User: The target is a tetratricopeptide repeat protein from Amycolatopsis acidiphila.

Target sequence: MLLSTLHKPDTYNAARADISLASARRHAGDHTTAEELAIRALAVMVRLDSRHQQAHAHDVLVAIYEESGDNDLAERHRASASALRSTSPEAIGSRSEQRPDGGT

Starting minibinder: MRRRRRRRRRRRLLEALERALRSAMRAILRAGDEPGPILERLFRAFEESSSLAGLVRALRRLRGLVSSPEVREALEELARVFLEFAERMRRR

A model of the two together, with the target as the first chain:
């Protein structure tokens, strides 16, 4: 029973690997399988409450749908990734210094 | 008919990719006290590479940083699968 609680890192790493495989399959032109992997991994990352990796899964789906010509779906996933990053503590940390070229 | 066999070979290659990646993760988790930094580098290689060739180079760099024979072998297999994808895309 204690081992099942300690397996969270294994489940997280497995889902992160699925996002990586989705990206690799997209590069190989297998958009159907890439989509399935990314959606499955997204569901796992929602269950694990990993907002950073949810945003990453959405990014992969954006690239898949842009390459497939489904711009409406791409825009929905882009908005989801942006919203997840705007509320993530890690997103705050990654803006460690401001740049003057970002005035809009 | 030959197009069906090309599809089956490509599918087997993609399945080998999944097996190689999961094997590398398993080997990393078993190999030492701090598997986290090695796993992070592995995942960043996928996240930051813009091409299959770039991904292969990043995997080779990671392979050079690890000492576990099991991890090195698993990373080598992963890189080999990606090299085959990259070569097939270049031959077109």
């Amino acid at each position: 029973m204690l081992l099942s609680t300690l397996h969270k890192p294994d489940t997280y790493n497995a889902a992160r690997a699925d996002i990586s495989l989705a990206s690799a399959r997209r590069h190989a032109g297998d958009h159907t399988t890439a989509e399935e992997l990314a959606i499955r991994a997204l569901a796992v990352m929602v269950r694990l409450d990993s907002r950073h990796q949810q945003a990453h899964a959405h990014d992969v789906l954006v690239a898949i749908y842009e390459e497939s010509g489904d711009n409406d779906l791409a825009e929905r996933h882009r908005a989801s990734a942006s919203a997840l990053r705007s509320t993530s503590p890690e997103a705050i940390g990654s803006r460690s210094e401001q740049r003057p070229d970002g005035g809009t | 008919m030959r197009r069906r066999r090309r599809r089956r070979r490509r599918r087997r290659l993609l399945e080998a990719l999944e097996r190689a990646l999961r094997s590398a993760m398993r080997a990393i988790l078993r190999a030492g006290d701090e598997p986290g930094p090695i796993l992070e580098r592995l995942f960043r290689a996928f996240e930051e590479s813009s091409s299959l060739a770039g991904l292969v180079r990043a995997l080779r760099r990671l392979r050079g940083l690890v000492s576990s024979p099991e991890v090195r072998e698993a990373l080598e297999e992963l890189a080999r699968v990606f090299l085959e994808f990259a070569e097939r895309m270049r031959r077109r």

Model: All the structures here are computed, and every binding outcome is a prediction drawn from them rather than a measurement.

User: Is complex formation favoured or disfavoured by M25I in the binder?

Model: Neither; it is predicted to be about the same, so the starting design remains the baseline. In the binder's first helix, M25 packs against target N13 and A17, whereas the shorter, branched isoleucine only grazes A17. A backbone hydrogen bond between binder L14 and target R25 also disappears. Neither loss seems to cost much.

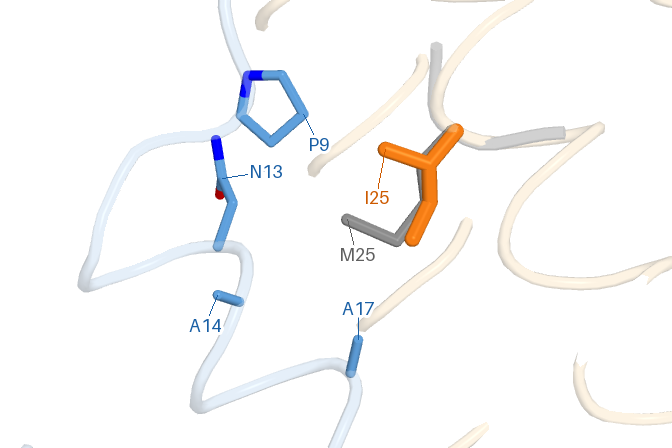
M25I near target N13, A14 and A17, with the old side chain in gray, the new one in orange and target residues in blue. These views use one predicted model apiece and draw its polar contacts as dashes; the discussion ignores those that don't recur across predictions.

User: Will the target be bound less tightly after F43M?

Model: Yes, less tightly, according to the prediction. F43, in the binder's second helix, rests against target N13, R16 and A17, and with methionine there is no reliable model of the complex. A broad, rigid ring probably covers this patch better than a thin, flexible chain.

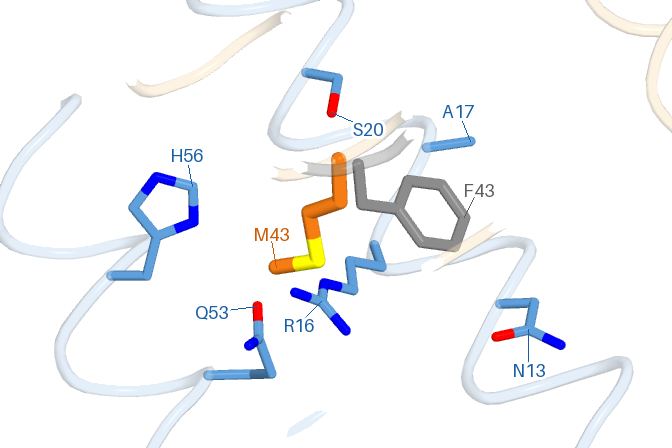
F43M laid onto the earlier design's pose, near target N13, R16 and A17.

User: Is the R22P variant worse at binding than the baseline?

Model: Yes, it is predicted to be worse. R22, in the binder's first helix, forms a salt bridge with target D18, though it also lies near the positive charge of target R40. The proline variant finds no convincing placement. Proline removes the charge and tends to disrupt helices, and either effect could be responsible.

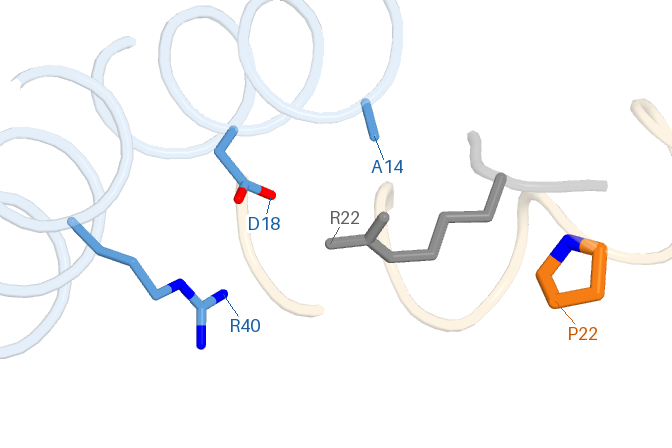
R22P laid onto the earlier design's pose, near target D18 and R40.

User: Is F82M an upgrade?

Model: No, it is more of a sidegrade in the predictions, and the baseline stays. F82, in the binder's fourth helix, packs against target A24, which methionine only brushes. That suggests the ring's contact contributes little.

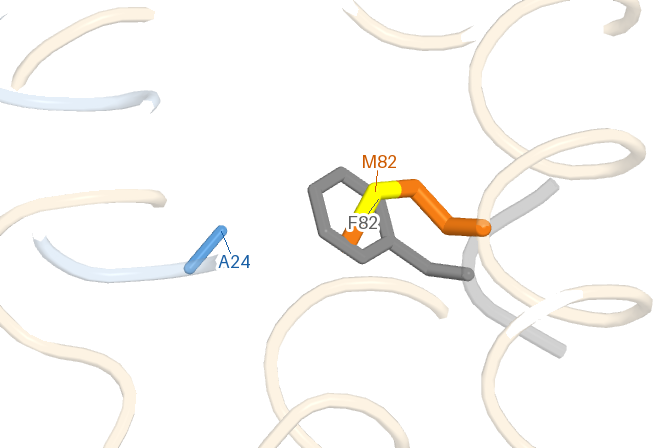
F82M beside target A24.

User: How would binding shift if the binder took on L52K?

Model: It would be expected to weaken. L52, in the binder's third helix, lies against target H27, and with lysine the model cannot settle on a bound arrangement. A charged, flexible side chain may be a poor substitute for leucine, either against the histidine ring or within the binder's own fold.

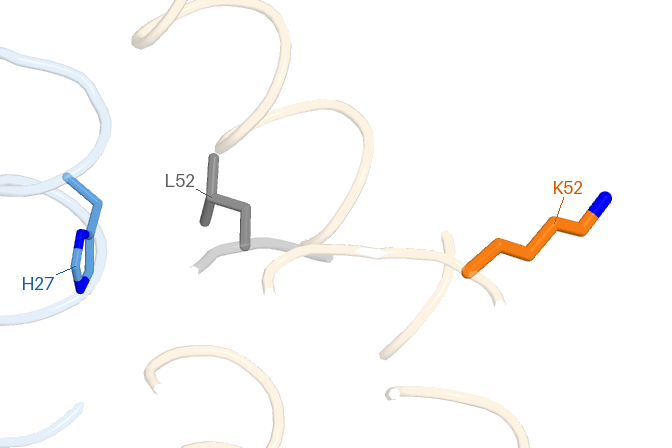
L52K laid onto the earlier design's pose, near target H27.

User: Should I expect F82V to leave binding intact, or change it?

Model: Expect a change for the better, and this variant becomes the baseline. Valine gives up the phenylalanine's contact with target A24 and makes no consistent target contact of its own, while binder E47 gains a hydrogen bond to target H56. Since methionine was neutral here, the benefit may come from a more compact side chain letting the helices settle differently.

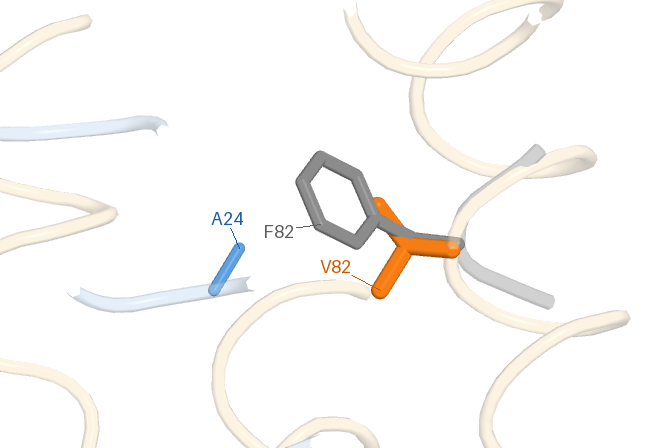
F82V with target A24.

User: Does R10L favour or disfavour formation of the complex?

Model: It strongly favours it in the prediction, so R10L joins F82V in the baseline. R10, in the binder's first helix, only skims target A28 and G29. Leucine packs against A28, and binder L14 now packs against target A24 and A28 as well. These alanines offer a small nonpolar surface, which plausibly suits leucine better than a charged arginine. The gain comes despite losing the contact of binder F46 with target A24 and the new hydrogen bond from binder E47 to target H56.

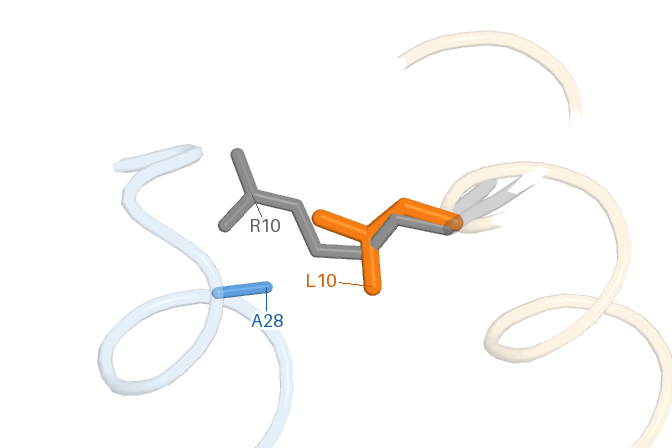
R10L beside target A28, with the old binder laid onto the new pose.

User: Will the binder hold the target less tightly after L21F?

Model: Yes, much less tightly, by the prediction. The binder's L21, in its first helix, packs against the target's A17 and L21. Phenylalanine keeps both and adds target S20, while binder E47 picks up packing on target I19 and a hydrogen bond to target H56. However, binder L14 loses target A24. The added contacts don't account for the drop; perhaps the ring is too bulky for the helices to seat properly.

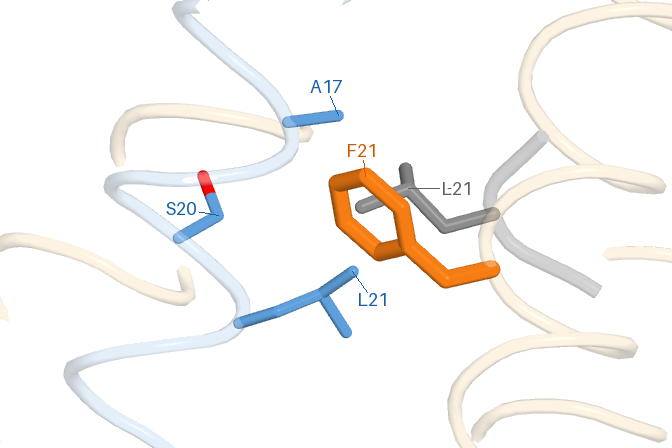
Binder mutation L21F near target A17, S20 and L21.

User: Is the L21Y variant a worse binder than the baseline?

Model: Yes, it is predicted to be far worse. Leucine's packing on target A17 and L21 gives way to a complex that cannot be modelled with confidence. Both aromatic replacements fare badly, which points to ring size or shape more than to tyrosine's hydroxyl.

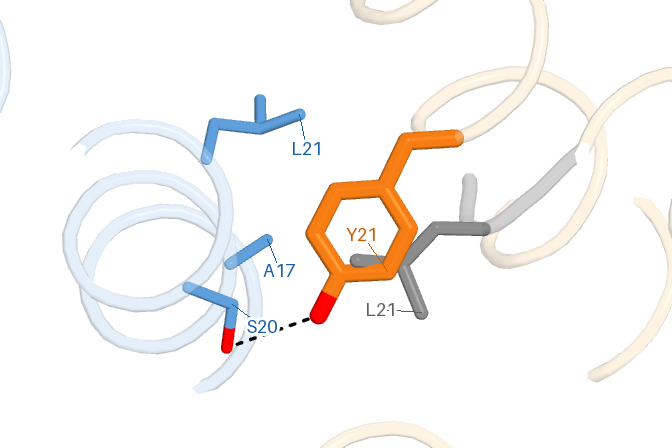
Binder mutation L21Y near target A17, S20 and L21.

User: Is E40N an upgrade?

Model: No, it is a large predicted downgrade. E40, in the binder's second helix, forms a salt bridge with target R16. Asparagine still hydrogen bonds to that arginine, but it is shorter and neutral. The negative charge seems to matter, beyond simply having a polar group there.

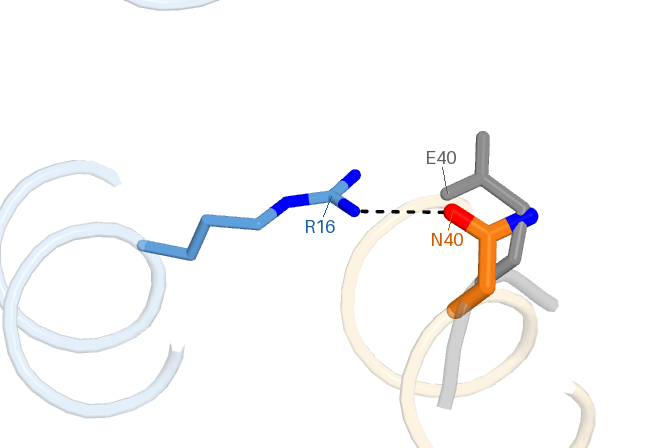
E40N beside target R16.

User: How would binding shift with R44V?

Model: It would probably not shift, going by the prediction, so the baseline keeps R44. At this position in the binder's second helix, both arginine and valine make only glancing contact with target R16. Removing a positive charge near another might seem helpful, but the two may be too loosely associated for it to matter.

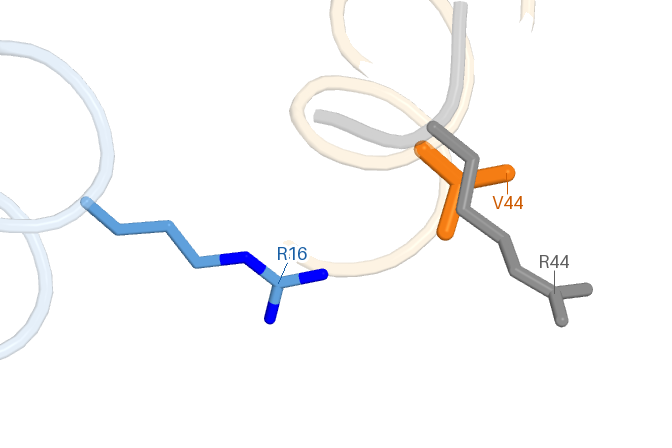
R44V beside target R16.

User: Should I expect E18I to preserve binding or change it?

Model: Expect a large change for the worse. E18, in the binder's first helix, packs against target L21, and the isoleucine variant has no dependable bound structure. A nonpolar residue might look like a good partner for leucine, so that contact alone doesn't explain the result. Glutamate's charge or its unbranched stem may matter.

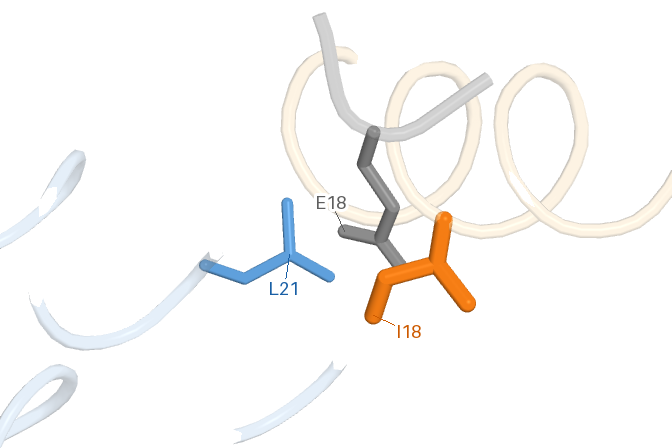
E18I near target L21.

User: Is complex formation favoured or disfavoured by L14A?

Model: It is predicted to be favoured, and L14A is carried into the baseline. L14, in the binder's first helix, packs against target A24, R25 and A28, all of which alanine touches only lightly. Binder M89 also loses its contact with target A28, but binder E18 gains a salt bridge with target R25. Trimming the leucine may give that arginine room to reach the glutamate.

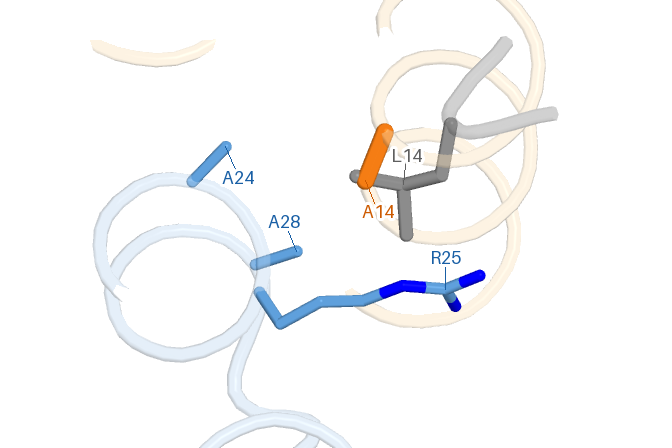
L14A near target A24, R25 and A28.

User: Will the target be bound less tightly after E18L?

Model: Yes, the modelled binding is much weaker. Leucine keeps the packing on target L21 but cannot form the salt bridge with target R25. The binder shifts, losing the contact of its L10 with target A28 and the salt bridge from its R22 to target D18.

There are apparent compensations: binder L17 packs on target L21, binder F46 packs on target A24, binder S49 forms a backbone hydrogen bond with target H27, and binder R44 moves away from target R16. They evidently fall short, suggesting that the glutamate helps hold the binder in position.

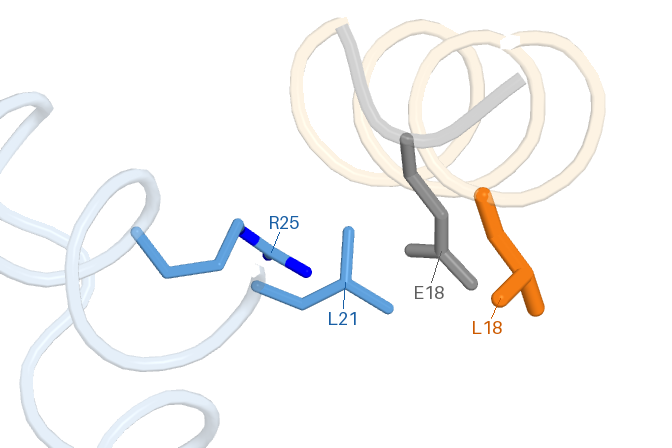
E18L near target L21 and R25.

User: Does the E40I variant bind worse than the baseline?

Model: Yes, far worse in the prediction. The salt bridge with target R16 disappears, and isoleucine finds no lasting partner on the target. The binder moves, separating its L10 from target A28 and its E18 from target R25. New packing by binder L17, L52 and M89, on target L21, H27 and A28 respectively, does not make up for it. Together with E40N, this suggests that target R16 needs a negative partner here.

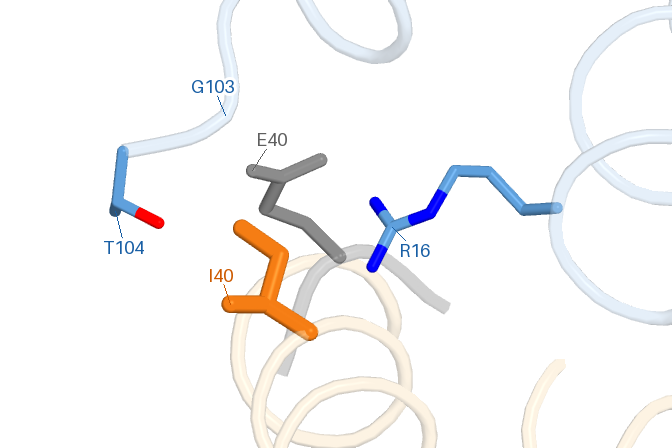
E40I with target R16, G103 and T104.

User: Is L17A an upgrade?

Model: No, it is a predicted downgrade. L17, in the binder's first helix, only grazes target L21 and A24, and alanine keeps just the light touch on L21. So small a change in contacts hardly explains the result. The leucine may instead support the binder's own helical packing.

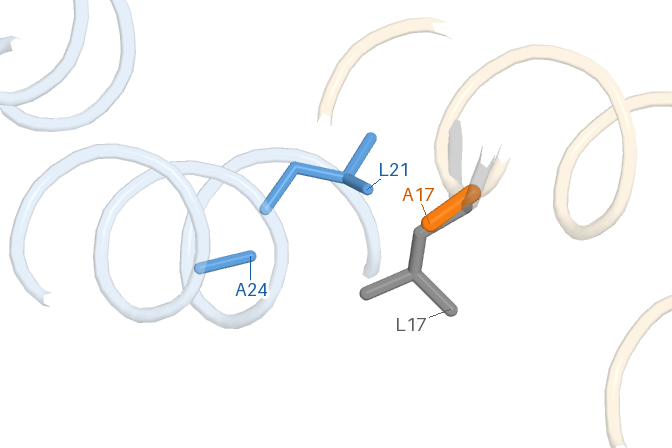
L17A near target L21 and A24.

User: How would binding shift if the binder took on E18Y?

Model: It would be expected to weaken greatly. Tyrosine packs on target L21, but the salt bridge with target R25 is lost. The binder again shifts, pulling its L10 off target A28 and its R22 off target D18, while its L17, F85 and M89 gain packing on target L21, R25 and A28 respectively. Three differently shaped neutral residues all do badly here, which suggests that glutamate's charge is the missing feature.

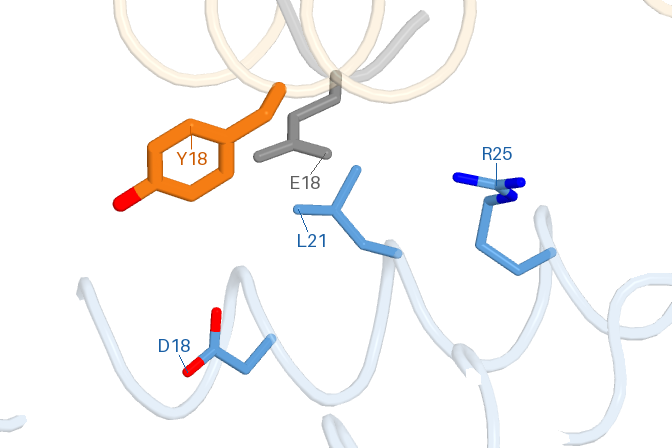
E18Y near target D18, L21 and R25.

User: Which design comes out best overall?

Model: The one carrying F82V, R10L and L14A. It is predicted to bind far better than the starting design, and its interface is modelled with confidence.

Final sequence: MRRRRRRRRLRRLAEALERALRSAMRAILRAGDEPGPILERLFRAFEESSSLAGLVRALRRLRGLVSSPEVREALEELARVVLEFAERMRRR

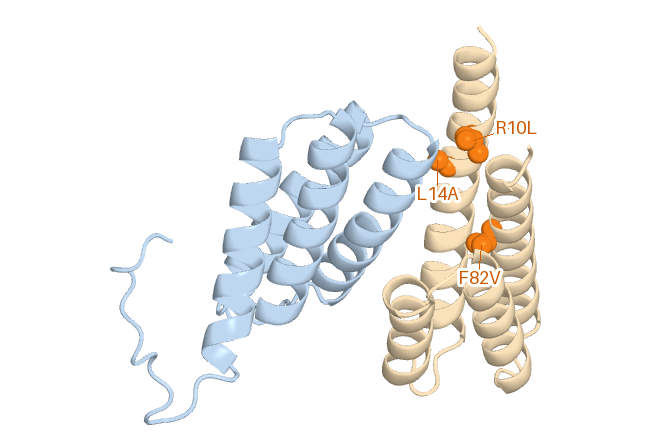
The whole final complex, with the target in pale blue, the binder in pale orange and the side chains that differ from the start as orange spheres.

User: What does this target want from a binder?

Model: The predictions favour a nonpolar strip bordered by complementary charges. Target R16 pairs with binder E40 and E47, target R25 with binder E15 and E18, and target D18 with binder R22. The evidence is strongest for keeping glutamate at binder positions 18 and 40, where every neutral replacement is predicted to be much worse.

Within the strip, the models favour binder L10 on target A28, binder L21 on target A17 and L21, and the ring of binder F43 over target N13, R16 and A17. Binder F46 and F85 add packing on target S20, A24 and A28, though neither is varied. Smaller side chains do better at binder positions 14 and 82, with alanine and valine respectively, while position 25 tolerates isoleucine and position 44 valine.

On the binder, the predictions argue against aromatic rings at 21, proline at 22, methionine at 43, lysine at 52 and trimming L17 to alanine. They favour side chains that fit and preserve the salt bridges over those that merely add contacts.